# Designing an antibody Fv against a saposin B-type protein

Our target is a saposin B-type domain-containing protein from Ovalentaria.

Target sequence: FNPVCTLCMLFIKKLEALLPQNMTEDTIIKVMDEVCHLLPKSYKDQCDDFVEKYGAQIVEFLMSSAAPYTICSLLHLCLFEEKPAEGWSHVSYKQIWSFV

Starting heavy (HC) and light (LC) variable domains, each numbered sequentially: VH: EVQLQQSGPELVKPGASVKISCKASGYSLRYNYINWVKQSHGKNLEWIGLIDAKNGDTRYNQKFKGKATLTVDKSSRTAYMELLSLTSEDSAVYYCARSLSEGTGFRVWGAGTTVTVSS VL: DIQMTQTTSSLSASLGDRVTISCRASQDIDQLLHWYQQKPDGTVNLLIFYAFILHSGVPSRFSGSGSGTDYSLTISNLEQEDIATYFCQQYYKQPLTFGGGTKLEIK

Predicted complex (target, then binder):
């Protein structure tokens, strides 16, 4: 999967781990401001741009019934292939989420 | 969560202007867009435009350019919409509504401001 | 501009019923669609975004579906508090546009 997909999955996974059980819009935004500092240094500039572009949508999805592991797919940032062509393997998005 | 407070009803003459306020409280400045919506005859909803409450940047529905002007006072966290050259077609309820961005839902709505243009 | 059409302007049903409200876009909007509820007192609530995702606190008897140009809001097990007018709204491109609304009344 591509670099922006990897960044999204890392970001959401870190964000989910830091959020309290009683999430509010304000709490999510405050925690999001810190996530980029917790990612590998090579992602710093990409992470700031990512939050600027997708941050509001991420807050909206987290304030919903959507499962966090689906957010990167809902943003159309992650692709996965469900229908195998002859001779290649099938890998689900949920399996990739667990790896990252 | 604190709601958006809109100014009270307005009864105005044709040709006049009116300025409606929408005060927000308890919100982060980072993701704060104020959208304005016109509701005619208790039914039809039309998006007028939006303003980024942080920096004052605006987007307008072309239909309302020249009719509506959106501004924001950051120190008071108040958004304003001015309607110019009022006619009977401008009689409506006007809502402000907060979204987190240009492409997200209107999560918090004001109670609406009724504008009545009467000769 | 993208036109949003709700052909049913009013709808009457009984408590406990299942109702479906339709919304059609004049072009493909890629599921970038909200559903709003406007109560009789004028209060407006966001119910659904991205065509099918329930906003926090919205009862699970509400659901959304659709793709391309055709979308629906379904309310199962209708309750008295569901008396309202329901609007779809596309956010695929500006200007943002709303459907004409479907008023739900309970017998």

Every structure and binding effect here is a model's prediction, presumably a reasonable guess, but never a measurement.

## 1. HC Y31Q and HC R98S

We begin with HC Y31Q and HC R98S, and predicted binding is much weaker. In the parent, our starting design, HC Tyr31 of CDR-H1 rests against target Ile29, Met32, Gly55 and Ala56, while HC Arg98 of CDR-H3 forms a salt bridge with target Glu25. The variant gives up both ring and charge and cannot be placed reliably. Either substitution could be responsible.

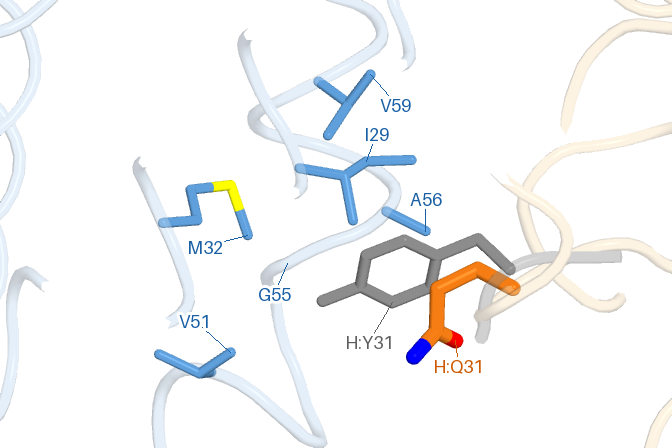
HC Y31Q overlaid on the parent's pose near target Ile29, Met32 and Ala56, with the old side chain gray, the new orange and the target blue. Here and below, any dashes link polar atoms that lie close in one sampled model; the text counts only contacts that most of the models share.

## 2. HC T104A and LC L54I

This pair underperforms in silico. HC Thr104 lies against target Ala56, Gln57 and Glu60, and LC Leu54 in CDR-L2 hydrogen-bonds to target Ser65, backbone to backbone. Alanine offers less surface, and branched isoleucine might strain that backbone, but the variant's pose is too uncertain to tell.

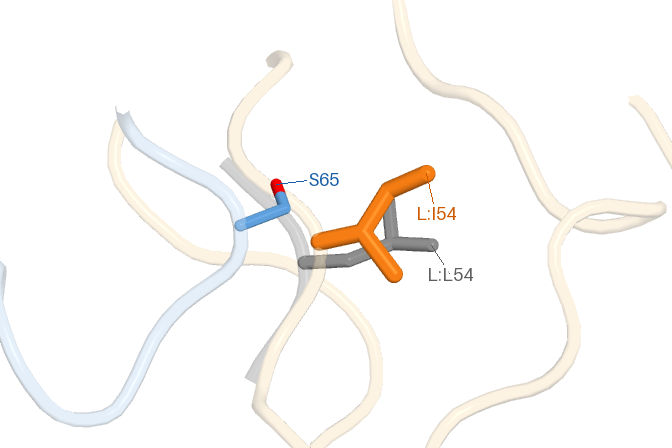
LC L54I beside target Ser65.

## 3. HC L100R and LC F52W

With HC L100R and LC F52W, the variant is predicted to bind far worse. HC Leu100 contacts target Glu25, Ala56 and Val59, whereas LC Phe52 only grazes target Leu74. No dependable pose emerges. Arginine may suit the nonpolar Ala56 and Val59 poorly, though the larger tryptophan could also interfere.

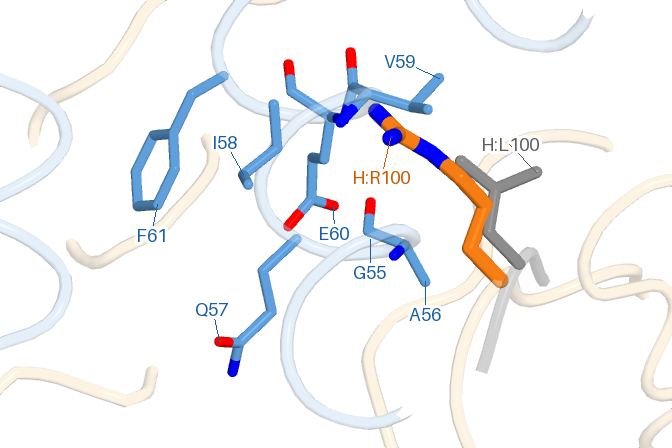
HC L100R overlaid on the parent's pose near target Ala56, Val59 and Glu60.

## 4. HC Y31F and HC S101D

Combining HC Y31F with HC S101D makes binding less likely, by the model. Phenylalanine keeps the ring but drops the hydroxyl. Aspartate replaces a serine that brushes target Ala56, bringing negative charge toward an already acidic surface. Repulsion is plausible, although we have no trustworthy pose.

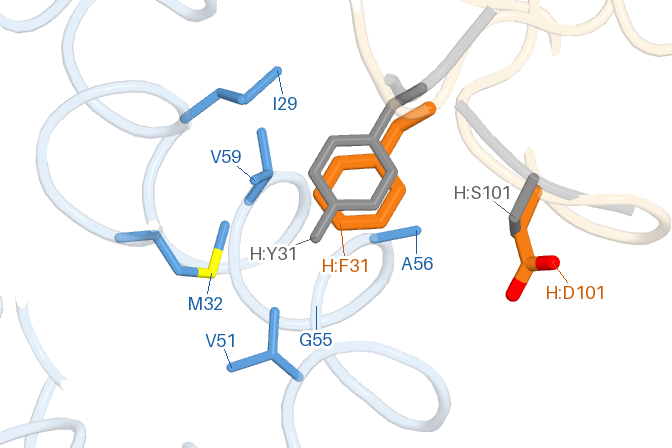
HC Y31F and HC S101D near target Ile29, Met32 and Ala56.

## 5. HC R30H and LC F49W

For HC R30H with LC F49W, predicted binding is far weaker. HC Arg30 pairs with target Asp33, and framework residue LC Phe49 sits against target Glu60, Phe61 and Ser64. Histidine is shorter and mostly neutral, and tryptophan needs more room. The model cannot settle on a pose, and either might be why.

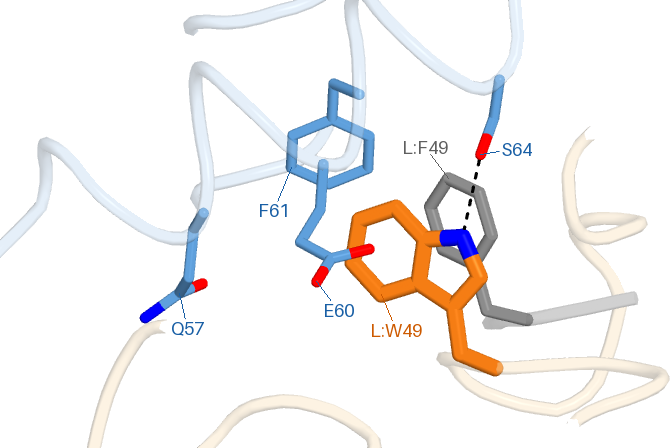
LC F49W near target Glu60, Phe61 and Ser64.

## 6. LC H55K

LC H55K outperforms the parent in silico. The histidine skims target Met63, and the lysine skims both Met63 and Ser64. Elsewhere, HC Arg107 and HC Leu100 trade target Glu25 for Glu60, and HC Tyr31 reaches target Val59. Positive charge may complement this acidic face, but lysine's own light contacts don't explain the gain. This variant becomes the parent.

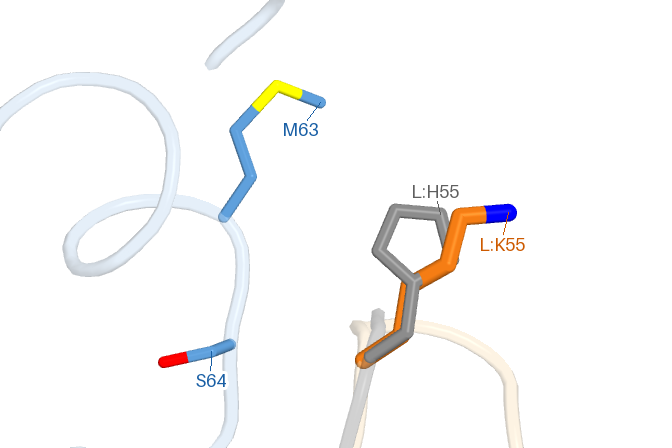
LC H55K beside target Met63 and Ser64.

## 7. HC G105E

HC G105E is predicted to bind much worse. The glycine's backbone hydrogen-bonds to target Glu60. Glutamate probably crowds this close approach and sets like charges together, though the variant has no reliable pose to confirm it.

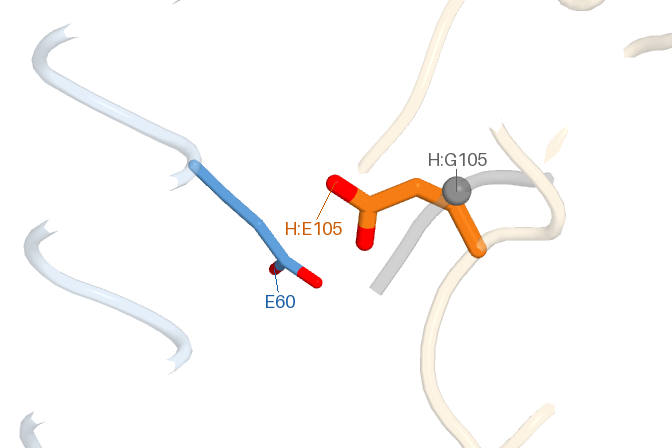
HC G105E beside target Glu60.

## 8. HC Y31T

With HC Y31T alone, the variant is far less likely to bind, by the model. Tyrosine spans target Ile29, Met32, Gly55, Ala56 and Val59. Small, polar threonine presumably cannot cover this largely hydrophobic patch, and the placement becomes uncertain.

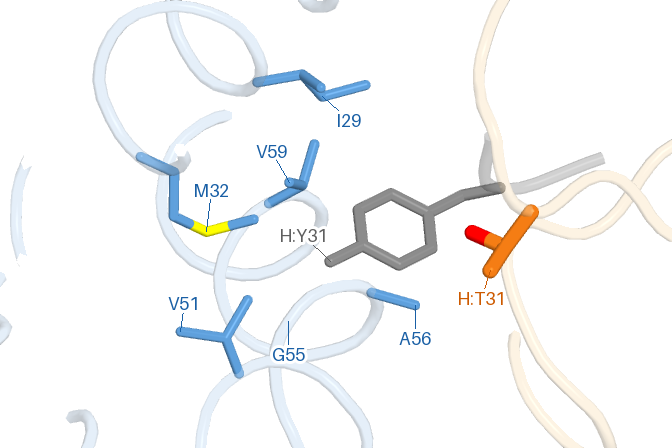
HC Y31T overlaid on the parent's pose near target Ile29, Met32 and Val59.

## 9. HC L29Y and HC R98N

These substitutions underperform badly in silico. HC Leu29 has no consistent target contact, but a bulky tyrosine might reshape CDR-H1. Asparagine cannot reproduce HC Arg98's salt bridge with target Glu25. Without a credible pose, the cause stays open.

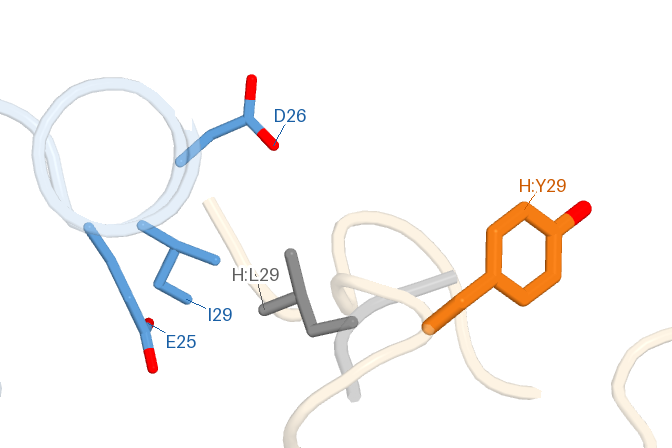
HC L29Y near target Glu25, Asp26 and Ile29.

## 10. HC L29R and HC R30N

Next come HC L29R and HC R30N, and predicted binding is much weaker. The arginine effectively moves back one position, away from the site that pairs with target Asp33. The pose is unresolved, but a nearby positive charge apparently isn't enough.

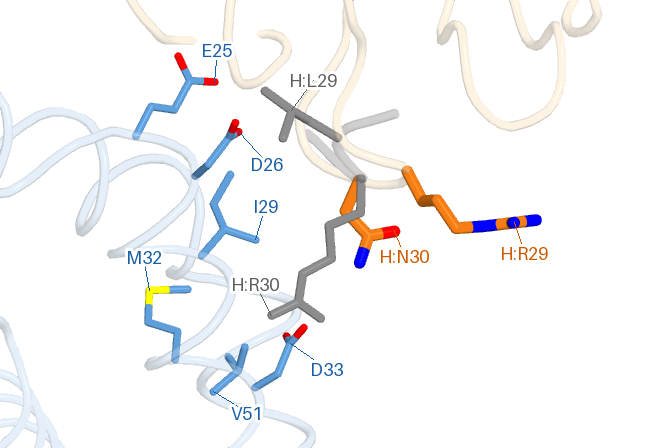
HC L29R and HC R30N near target Asp26, Ile29 and Asp33.

## 11. HC L29N and LC Y50Q

HC L29N with LC Y50Q leaves predicted binding about the same. HC position 29 still makes no lasting contact. LC Tyr50 touches target Leu74 and hydrogen-bonds to His76, whereas glutamine leans on target Phe61. HC Arg107 gains target Met63, and LC Ile53 loses target Ala66. These exchanges may balance, and we keep the parent.

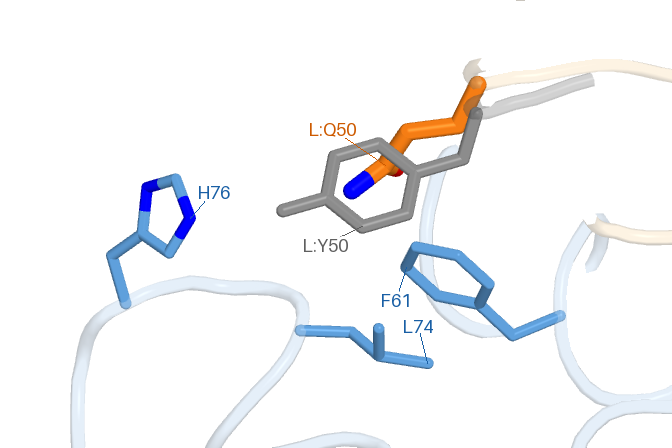
LC Y50Q near target Phe61, Leu74 and His76.

## 12. LC I53F and LC S56Q

The variant carrying LC I53F and LC S56Q is predicted to bind better. Phenylalanine meets the same target residues as isoleucine, Phe61, Ala66 and Leu74, perhaps filling that hydrophobic patch more fully. Glutamine keeps the packing and backbone pairing with target Met63 but loses serine's additional hydrogen bonds to the Met63 and Ser64 backbone.

Meanwhile, HC Arg107 and HC Leu100 return from target Glu60 to Glu25, and HC Tyr31 exchanges its target Val59 contact for a hydrogen bond to the Val51 backbone. We can't divide the credit, and both substitutions enter the new parent.

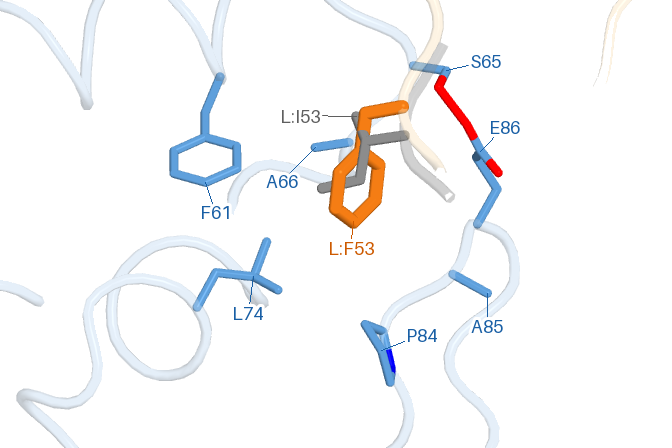
LC I53F near target Phe61, Ala66 and Leu74.

## 13. HC G26L and HC R98H

HC G26L and HC R98H perform about as well as the parent in silico. Leucine, like glycine, only brushes target Asp26. Histidine loses the salt bridge to target Glu25, which HC Leu100 also leaves, while HC Leu29 picks up target Lys30. That bridge thus seems dispensable here, perhaps because HC Arg107 still pairs with Glu25. The parent stays.

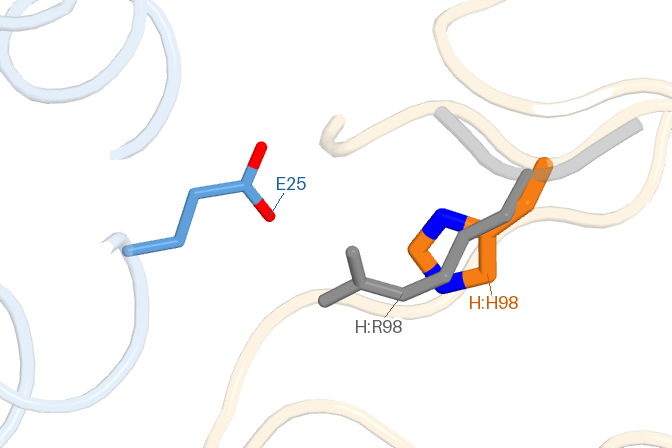
HC R98H beside target Glu25.

## 14. LC F53G and LC L54F

With LC F53G and LC L54F, binding is much less likely, by the model. Glycine abandons target Phe61, Ala66 and Leu74 and merely grazes Ser64. The new phenylalanine only skims target Met63, Ser64 and Ser65, and the backbone bonds to Ser65 disappear. HC Thr104 also loses target Ala56, and HC Arg107 its bridge to target Glu25. Together, the substitutions seem to loosen the grip of both chains.

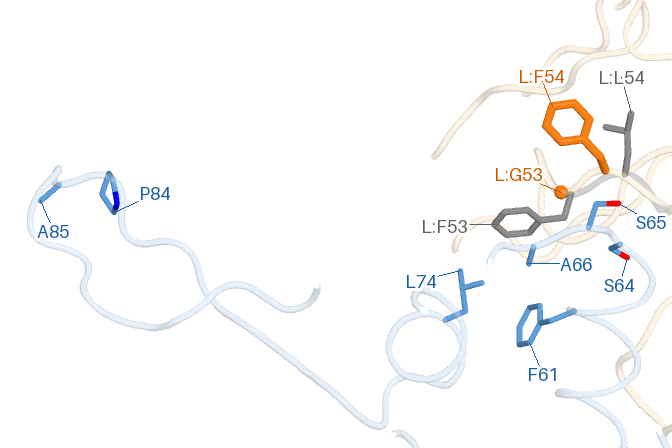
LC F53G and LC L54F near target Phe61, Ser65, Ala66 and Leu74.

## 15. HC Y31F and LC Y92R

For HC Y31F with LC Y92R, predicted binding is stronger. Phenylalanine still covers target Ile29, Met32, Gly55 and Ala56, losing only the hydrogen bond to Val51. LC position 92, in CDR-L3, makes no persistent contact before or after. HC Arg30 adds a salt bridge to target Glu52, and HC Arg107 now also lies against target Glu25.

Neither substitution is isolated, but the result suggests that the hydroxyl is expendable and that HC S101D was the likelier problem in variant 4. We keep both.

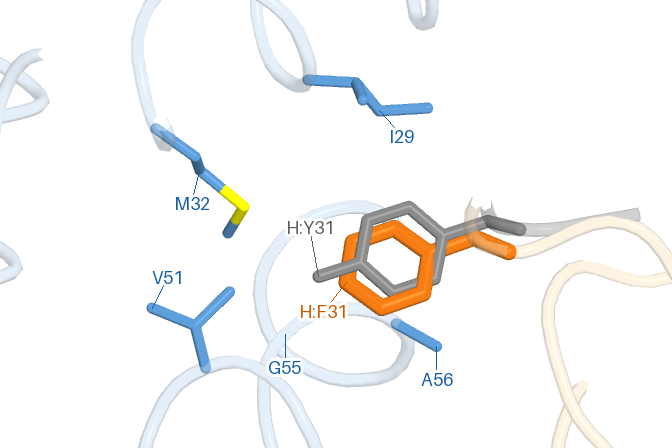
HC Y31F near target Ile29, Met32, Val51 and Ala56.

## What this target wants

Our best design carries HC Y31F and LC I53F, H55K, S56Q and Y92R. It is predicted to bind far better than the start, with moderate confidence in the modelled interface.

Final sequences: VH: EVQLQQSGPELVKPGASVKISCKASGYSLRFNYINWVKQSHGKNLEWIGLIDAKNGDTRYNQKFKGKATLTVDKSSRTAYMELLSLTSEDSAVYYCARSLSEGTGFRVWGAGTTVTVSS VL: DIQMTQTTSSLSASLGDRVTISCRASQDIDQLLHWYQQKPDGTVNLLIFYAFFLKQGVPSRFSGSGSGTDYSLTISNLEQEDIATYFCQQYRKQPLTFGGGTKLEIK

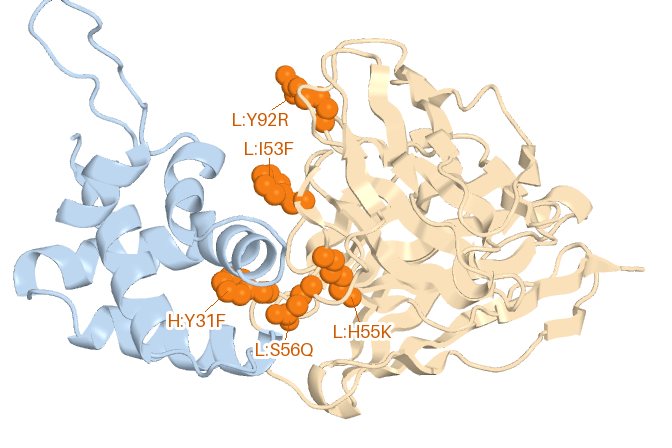
The final complex, with the target pale blue, the binder pale orange and side chains that differ from the start as orange spheres.

The predictions favor aromatic rings on two hydrophobic patches: HC position 31 over target Ile29, Met32 and Ala56, and LC position 53 over target Phe61, Ala66 and Leu74. Between them, they favor retaining HC Leu100, HC Thr104 and LC Phe49, although these are only tested in pairs.

They also favor positive charge facing this acidic surface, with HC Arg30 at target Asp33 and Glu52, HC Arg107 at target Glu25, and lysine at LC position 55. HC Arg98 and LC Tyr50 appear more negotiable.

Finally, they favor preserving backbone hydrogen bonds from HC Gly105 to target Glu60, and from LC positions 54 and 56 to target Ser65 and Met63. They argue against trading the patch-covering rings for small or polar side chains, and against adding acidic residues to CDR-H3 near target Glu60.